The chemical problem at this site on a DUF7007 domain-containing protein from Bacillota was its mixed surface. Acidic side chains, nonpolar residues and exposed backbone lay close together, so a binder had to cover the nonpolar parts without stranding polar groups away from water. The binder was a 125-residue nanobody, numbered here sequentially, like the target, rather than by an antibody scheme. All structures and binding outcomes below were computed, and none was measured.

Target sequence: MYQQPEQSPWGKVQTCDVLCPGVFLVSTASHGGTMVAKDMAAVLSPAAIKCGFRHSGFLCFEEDTQEDVALRELLDKKLLAVPDRIKDKAAFEENINKSLREHNPDYWRVRQAGLEKTPARQTVPIHNAER

Starting nanobody: QVQLVESGGGVVQTGDSLMLSCTVSGHVSDKYAVGWFRQTPRKQREFVAAIWWGSGITIYGNSVKGRFTVSRDNAKNMVYLRMNSLKPEDTAVYFCAVLRLRPFMPNLADGVKYWGQGTQVTVSS

Predicted starting complex, target first:
């Protein structure tokens, strides 16, 4: 479906793992990051897109300071789940959130503002309907 | 530069508990984790457990899930591996490692930057 990248902003791709369709975790001799195919990049929020950079038709997130933006987006959109081998899933997500506050504060502020404007929704069905 | 020194290995009986320690000398960035791998003579190094240096989040290998616990003491720059309900299959050389932890990737050893020298654990029948 999506073609895997052979080159990256960090050099020739040595390893490439598919995180989900159109999202590639890549490493090179010296560095790495997350590369998002053009069609999948359109799914990401505008604030997330601003945190990355474009290279050869991919939206790229550098592994040290930008990659957690991509992870936060995928988790929020239910395109990815925290794997069962993570003992404390809530703490894993908070580690991502801590990284975002530190390295991508504009993204974090926009995300949080968007959550504040979205009213809480009741789940359907509601179990205790008799109340 | 980071140096890793393991201790606490030894010979124990099936069902026993044992605690390994790793002294971490040098600076470890919050983006890295300190963890444990193990190796038997005929096999590749197997991921055992790790903890992110900044957040304290833990991750475990499938073969040790529920039996082993990784923890750290920030004041002493130490990481521990508590091993409960030990089995002969746990016999191995245990290595401390500093790694970039990518829990969505299948091979965690690819992220290792520094290895310790190893400590032997032997579990008798």
């Amino acid at each position: 479906m999506y073609q895997q990248p052979e080159q990256s902003p960090w050099g020739k791709v040595q390893t490439c793992d598919v995180l989900c369709p159109g999202v590639f975790l890549v490493s090179t001799a010296s560095h790495g990051g997350t590369m998002v195919a053009k069609d999948m990049a359109a799914v990401l929020s505008p604030a997330a897109i601003k945190c990355g950079f474009r290279h050869s038709g991919f939206l790229c997130f550098e592994e040290d300071t930008q990659e957690d933006v991509a992870l936060r987006e995928l988790l929020d959109k239910k395109l990815l789940a925290v794997p069962d081998r993570i003992k404390d899933k809530a703490a894993f997500e908070e580690n991502i959130n801590k990284s975002l506050r530190e390295h991508n504060p504009d993204y974090w502020r926009v995300r949080q503002a968007g959550l504040e404007k979205t009213p809480a929704r009741q789940t359907v069905p509601i179990h205790n309907a008799e109340r | 530069q980071v140096q890793l020194v393991e201790s606490g290995g030894g010979v124990v009986q099936t069902g026993d508990s044992l605690m390994l320690s790793c002294t971490v000398s040098g600076h470890v960035s919050d983006k890295y984790a300190v963890g444990w791998f193990r190796q038997t003579p005929r096999k590749q190094r197997e991921f055992v457990a790790a903890i992110w240096w900044g957040s304290g989040i833990t991750i475990y290998g499938n073969s040790v899930k529920g039996r082993f616990t990784v923890s750290r003491d920030n004041a002493k720059n130490m990481v521990y591996l508590r091993m409960n309900s030990l089995k002969p299959e746990d016999t191995a050389v245990y290595f401390c490692a500093v790694l970039r932890l990518r829990p969505f990737m299948p091979n965690l050893a690819d992220g290792v930057k520094y290895w310790g020298q190893g400590t032997q654990v032997t579990v008798s029948s």

At the start, the binder's third complementarity-determining loop (CDR3) paired Arg100 with target Asp64, and Arg102 with target Glu63 and Glu67. Binder Phe104 lay against target Leu19, Leu71, Leu80 and Pro83. The CDR2 loop met the target between Arg85 and Asn95, while binder Tyr60 formed a backbone hydrogen bond with target Arg85. Each variant was made from the best design so far.

With isoleucine 57 to leucine, arginine 100 to tyrosine and arginine 102 to tyrosine, predicted binding went down. Binder Ile57 had rested on target Ala91, Phe92 and Asn95, and both arginines had formed salt bridges. The variant could not be placed reliably on the target, so its contacts were unknown. Losing two positive charges beside an acidic patch was a plausible cause, though the replacements were not separated. The starting design was kept.

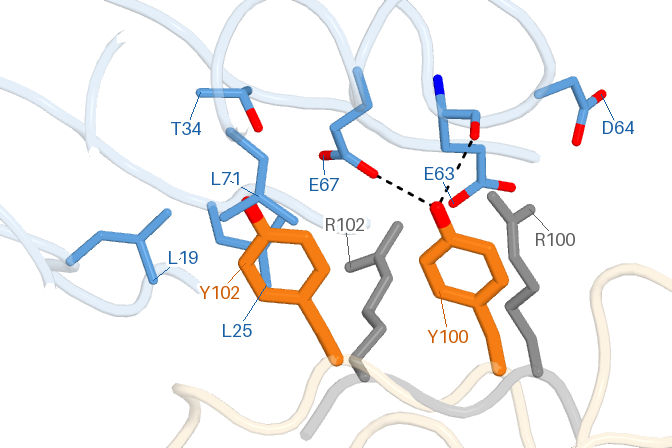
Arginine 102 to tyrosine and arginine 100 to tyrosine, with old side chains in gray, new ones in orange and target residues, including Glu63, Asp64 and Glu67, in blue. Dashes in these pictures mark polar contacts in a single prediction; some don't hold up in repeat predictions, and the text doesn't count them.

Were the binder to take on serine 55 to histidine, the expected result would be essentially no change in binding. The serine had touched and hydrogen-bonded to target Asn95, whereas histidine only touched it. That bond apparently contributed little, and the replacement was not retained.

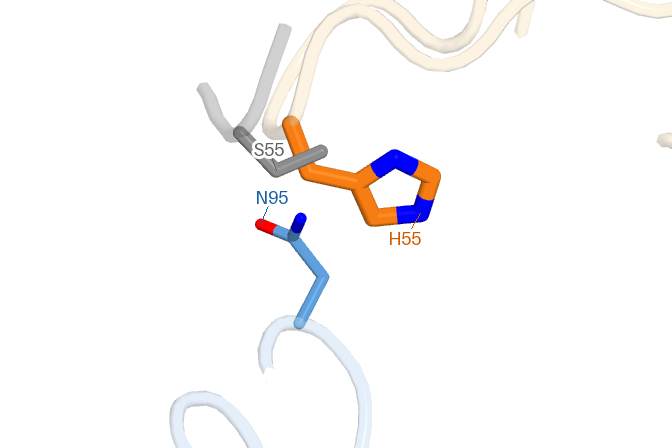
Serine 55 to histidine, beside target Asn95.

Against the best design so far, the proline 106 to arginine variant won on predicted affinity. Proline had only grazed target Asp17, but arginine formed a salt bridge with it and a hydrogen bond to the backbone of target Cys16. Binder Arg102 also gained hydrogen bonds to target Ser27 and the backbones of Val26 and Gly33. Removing the rigid proline may have let CDR3 settle against these strands, so the gain need not have come from charge. The replacement was carried forward.

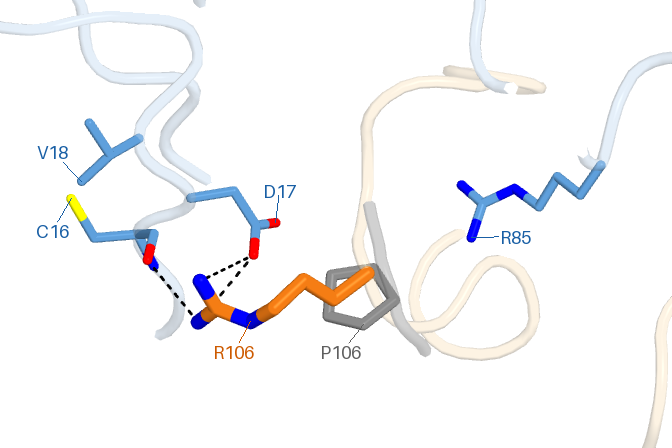
Proline 106 to arginine, with target Cys16, Asp17, Val18 and Arg85.

Under tryptophan 52 to histidine, computed affinity for the target held roughly steady. The large indole had leaned on target Asn95, which the smaller imidazole scarcely reached. This contact seemed to matter little, and tryptophan stayed.

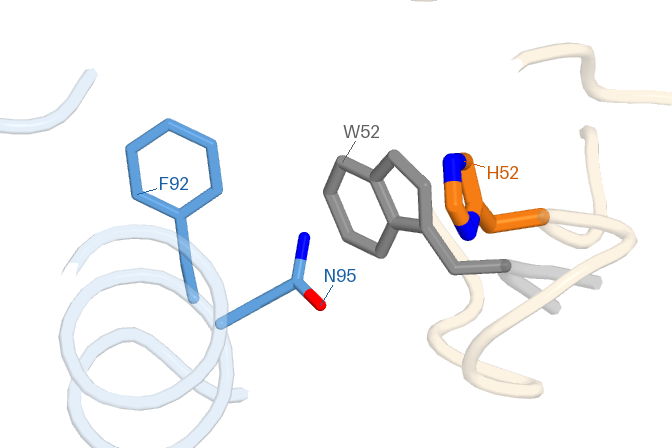
Tryptophan 52 to histidine, near target Phe92 and Asn95.

What arginine 100 to lysine, methionine 105 to arginine and alanine 109 to glutamate together did to modelled binding was strengthen it. Binder Lys100 gave up a hydrogen bond to the backbone of target Glu63 but formed salt bridges with both Glu63 and Asp64. Binder Arg105 exchanged methionine's contact with target Leu25 for a hydrogen bond to Ser27, while position 109 had no lasting contact before or after. Elsewhere, binder Ile57 reached target Phe92 and binder Lys65 bonded to the backbone of target Asp84, although binder Ser55 lost its bond to target Asn95. No single replacement could be credited, and all three were kept.

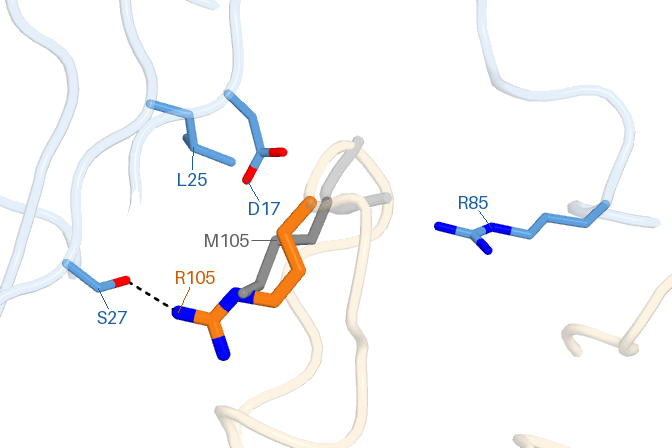
Methionine 105 to arginine, with target Asp17, Leu25, Ser27 and Arg85.

What happened to predicted binding with arginine 105 to isoleucine was that it went down. Isoleucine kept the backbone hydrogen bond to target Arg85 and lay against Asp17 and Leu25, but could not bond to Ser27. A long, positive hydrogen-bond donor probably suited this partly acidic surface better than a branched hydrocarbon did. Arginine remained.

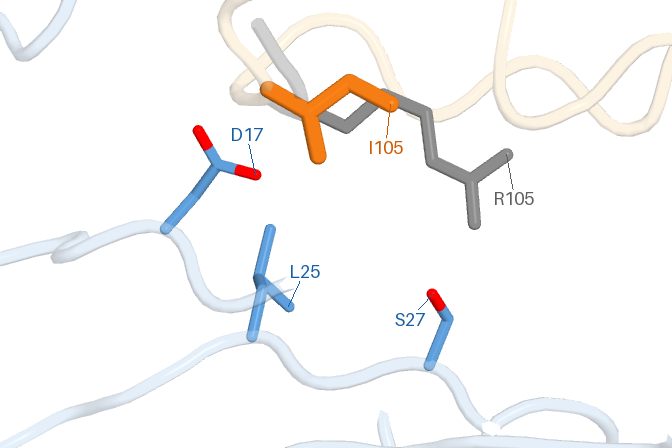
Arginine 105 to isoleucine, beside target Asp17, Leu25 and Ser27.

Were the binder to take on isoleucine 59 to asparagine, the computed result would be a loss of binding strength. Isoleucine had fitted against target Arg85 and Ile86, whereas asparagine merely brushed Ile86. The contacts of binder Ile57 with target Phe92 and binder Lys65 with target Asp84 also disappeared. Nonpolar packing here appeared to steady its neighbors, and the variant was set aside.

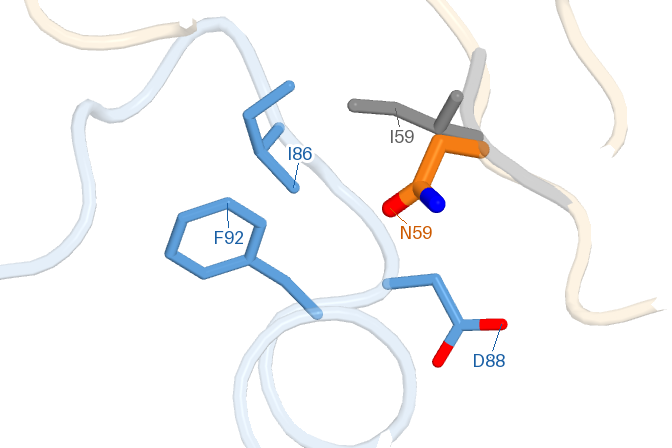
Isoleucine 59 to asparagine, with the old binder laid onto the new pose near target Ile86, Asp88 and Phe92.

Against the best design so far, the proline 103 to tyrosine variant lost on modelled affinity. Tyrosine preserved proline's contacts with target Arg85 and Phe92, reached Ile86 and Ile96, and hydrogen-bonded to Asn95. However, binder Trp52 and Ile57 both lost contact with target Phe92. The bulky ring may have displaced CDR2, or the loop may have needed proline's stiffness at this position. Proline was kept.

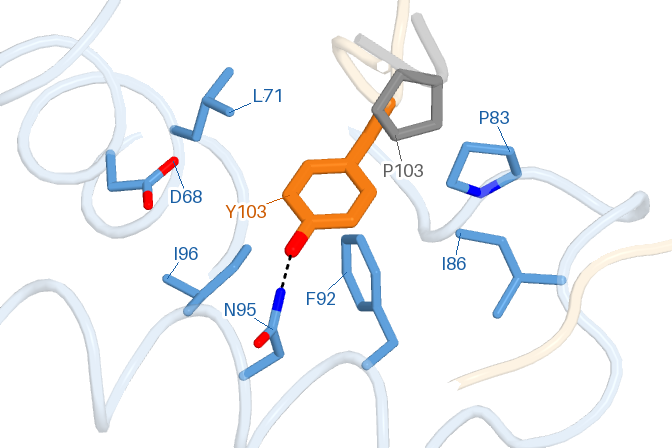
Proline 103 to tyrosine, among target residues including Ile86, Phe92, Asn95 and Ile96.

Under arginine 106 to serine, predicted affinity held about steady. Serine replaced the salt bridge to target Asp17 with a hydrogen bond and kept a backbone bond to the same residue, while binder Lys31 gained a salt bridge with target Asp64. This suggested that a backbone amide hydrogen, which proline lacks, mattered more at binder position 106 than charge did. Arginine stayed in place.

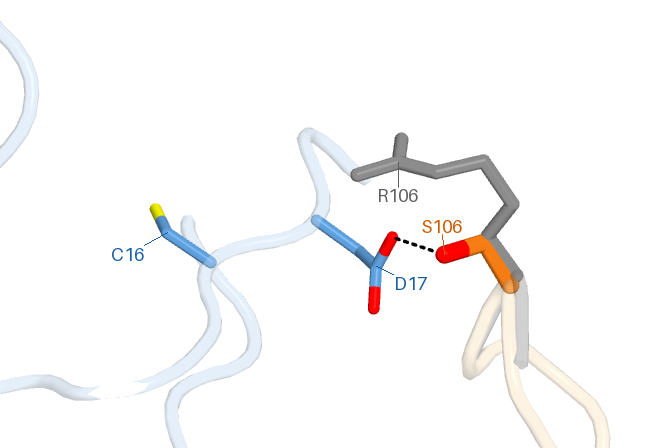
Arginine 106 to serine, beside target Cys16 and Asp17.

What phenylalanine 104 to proline and arginine 106 to asparagine did to computed binding was weaken it. Proline still touched target Leu80, Pro83 and Phe92 but no longer reached Leu19 or Leu71, and asparagine lost the hold on target Asp17. The nanobody shifted, giving up contacts with target Asp84 and Lys87 while forming new salt bridges. An underfilled hydrophobic pocket was a likely contributor, though either replacement could have mattered. Neither was retained.

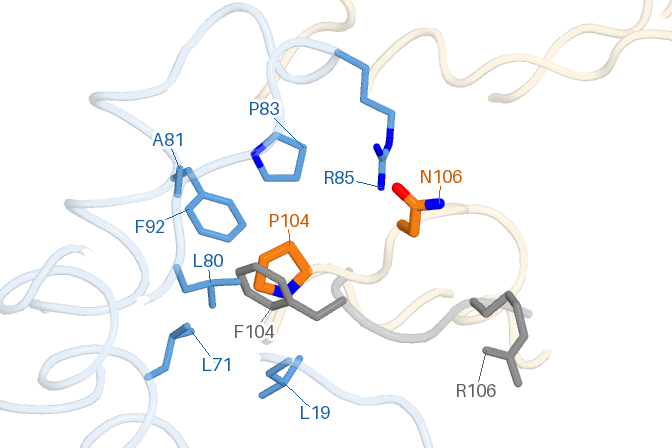
Phenylalanine 104 to proline and arginine 106 to asparagine, with target residues including Leu19, Leu71, Leu80, Pro83 and Phe92.

With isoleucine 59 to leucine and phenylalanine 104 to tryptophan, predicted binding went up. Leucine maintained the packing against target Arg85 and Ile86. Tryptophan kept phenylalanine's nonpolar partners and added a hydrogen bond to the backbone of target Ala81, while binder Thr58 gained a backbone bond with target Lys87. An indole can both fill a pocket and donate a hydrogen bond, which offered an explanation, but its share was not isolated. Both replacements were carried forward.

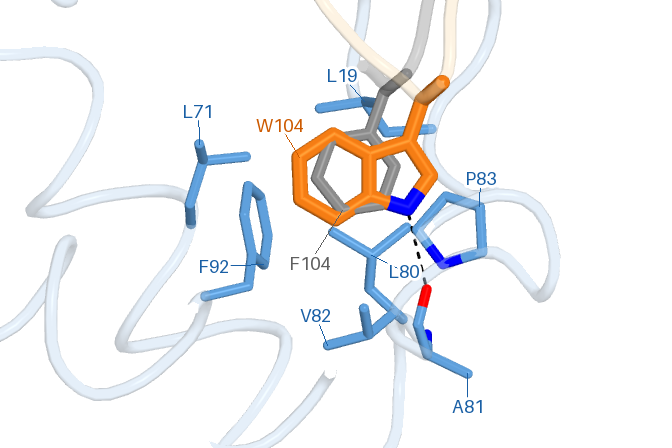
Phenylalanine 104 to tryptophan, among target residues including Leu19, Leu71, Leu80, Ala81 and Phe92.

Were the binder to take on arginine 102 to alanine, the expected result would be weaker binding. Arginine had formed salt bridges with target Glu63 and Glu67, and hydrogen bonds to Ser27 and the backbones of Val26 and Gly33. Alanine left only a glancing contact with target Leu25, and binder Thr58 and Tyr60 lost their backbone bonds to the target as well. The guanidinium group thus seemed to anchor more than its immediate surroundings, and arginine was kept.

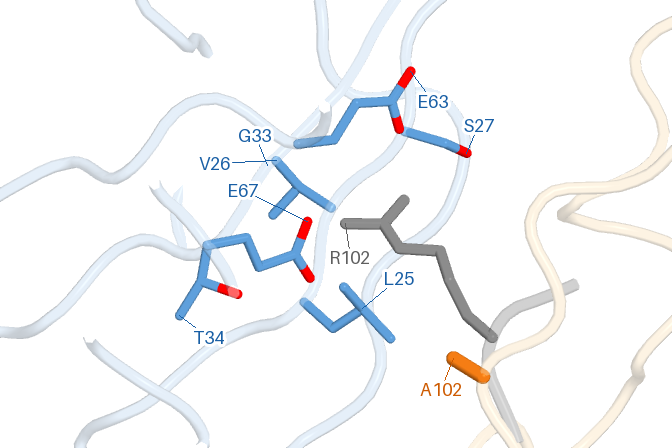
Arginine 102 to alanine, with target residues including Val26, Ser27, Gly33, Glu63 and Glu67.

Against the best design so far, the variant combining glycine 54 to glutamate, lysine 100 to arginine and tryptophan 104 to phenylalanine lost on predicted affinity. Binder position 54 made no stable contact in either form, and binder Arg100 added contacts with target Glu63. Phenylalanine occupied the pocket but lost the hydrogen bond to target Ala81. That loss may have contributed, although effects of the other replacements could not be excluded. None was adopted.

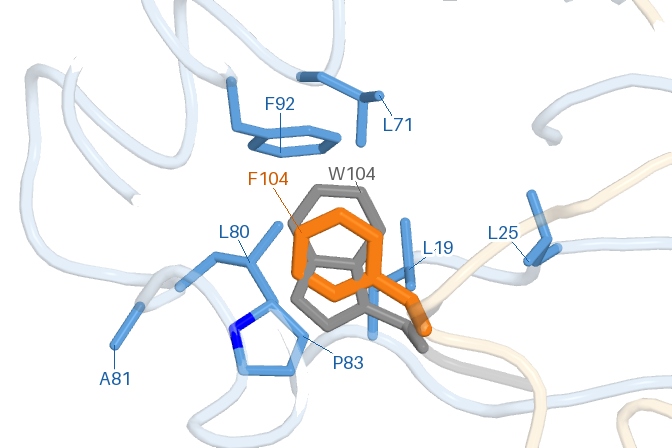
Tryptophan 104 to phenylalanine, among target residues including Leu19, Leu71, Ala81 and Phe92.

Under arginine 106 to glutamine, modelled affinity stayed about level. Glutamine lost the salt bridge with target Asp17 and the hydrogen bond to Cys16, but preserved the backbone bond to Asp17. As with serine, the main chain appeared to supply what mattered. The design kept arginine.

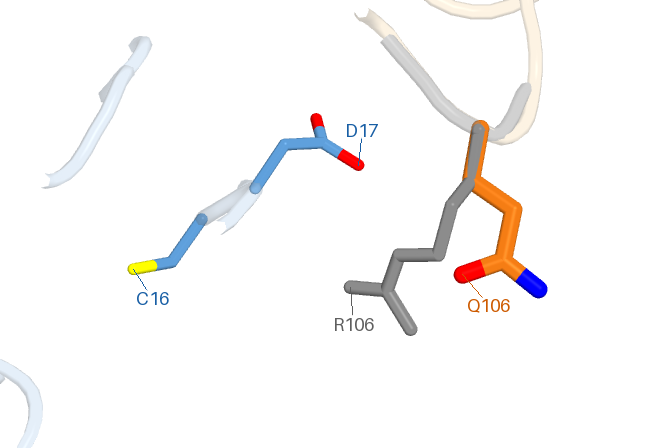
Arginine 106 to glutamine, beside target Cys16 and Asp17.

What tryptophan 52 to arginine and tryptophan 104 to isoleucine did to predicted binding was weaken it greatly. Binder Trp52 had by then rested on target Ile86 and Phe92, where arginine found no steady partner. Isoleucine still touched the pocket walls but could not bond to target Ala81. The nanobody moved, and binder Ile57, Thr58 and Leu59 each lost a contact. Removing both large rings probably loosened the nonpolar side of the interface, and both tryptophans were retained.

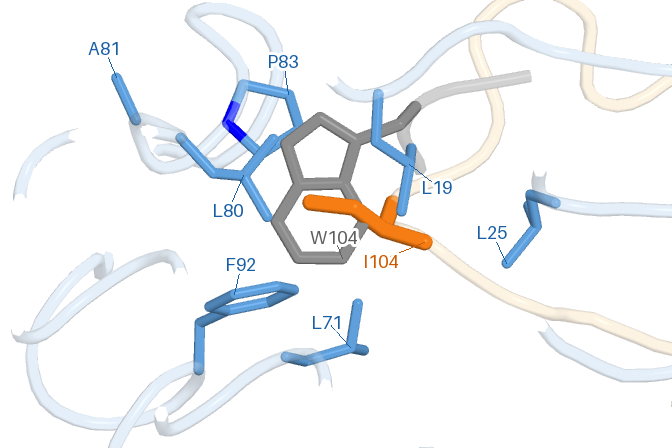
Tryptophan 104 to isoleucine, among target residues including Leu19, Leu25, Leu71, Ala81 and Phe92.

With leucine 59 to isoleucine, lysine 100 to arginine and arginine 105 to methionine, computed binding fell sharply. Binder positions 59 and 100 kept their partners. Methionine still touched target Asp17, but the hydrogen bonds to Ser27 and Arg85 were gone, as was that from binder Lys65 to target Asp84. This agreed with a preference for arginine at binder position 105, though the contacts did not clearly account for so large a fall. The variant was discarded.

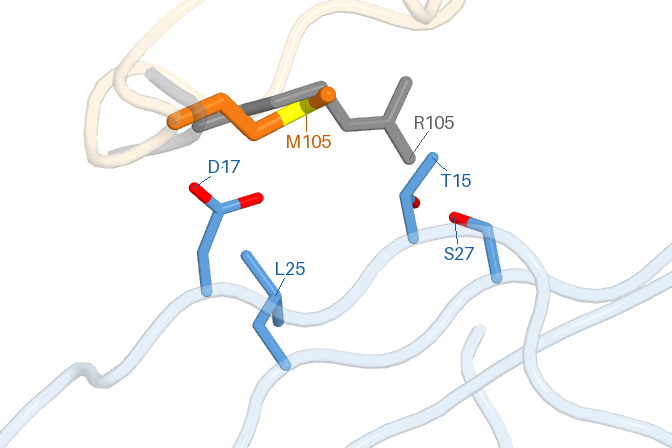
Arginine 105 to methionine, with target Thr15, Asp17, Leu25 and Ser27.

The best design overall carried isoleucine 59 to leucine, arginine 100 to lysine, phenylalanine 104 to tryptophan, methionine 105 to arginine, proline 106 to arginine and alanine 109 to glutamate. It was predicted to bind far better than the starting nanobody, and its interface was modelled with confidence.

Final nanobody: QVQLVESGGGVVQTGDSLMLSCTVSGHVSDKYAVGWFRQTPRKQREFVAAIWWGSGITLYGNSVKGRFTVSRDNAKNMVYLRMNSLKPEDTAVYFCAVLKLRPWRRNLEDGVKYWGQGTQVTVSS

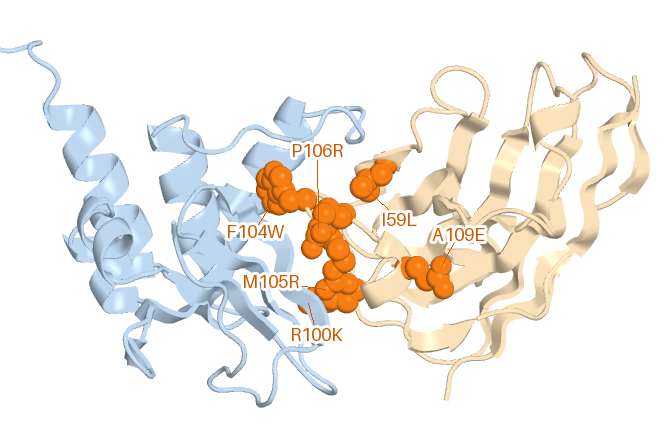
The whole final complex, with the target in pale blue, the binder in pale orange and the side chains that differ from the start as orange spheres.

Taken together, the predictions favored a CDR3 with a large aromatic residue set among positive side chains. Binder Arg102 had direct support, linking target Glu63 and Glu67 to the neighboring strands, as did binder Arg105 beside target Ser27 and Asp17. Tryptophan was favored at binder position 104, where it filled the leucine-lined pocket and bonded to target Ala81, and lysine at position 100, opposite target Asp64, although both were tested only alongside other replacements. At binder position 106, arginine, serine and glutamine served about equally, each with a backbone bond to target Asp17.

Around target Ile86 and Phe92, the predictions favored nonpolar packing, supplied by leucine or isoleucine at binder position 59 and by binder Trp52, Ile57 and Pro103, although histidine was tolerated at positions 52 and 55 when tried. They argued against a binder with asparagine at 59, alanine at 102, tyrosine at 103, a smaller nonpolar residue at 104, a hydrophobic side chain at 105 or proline at 106.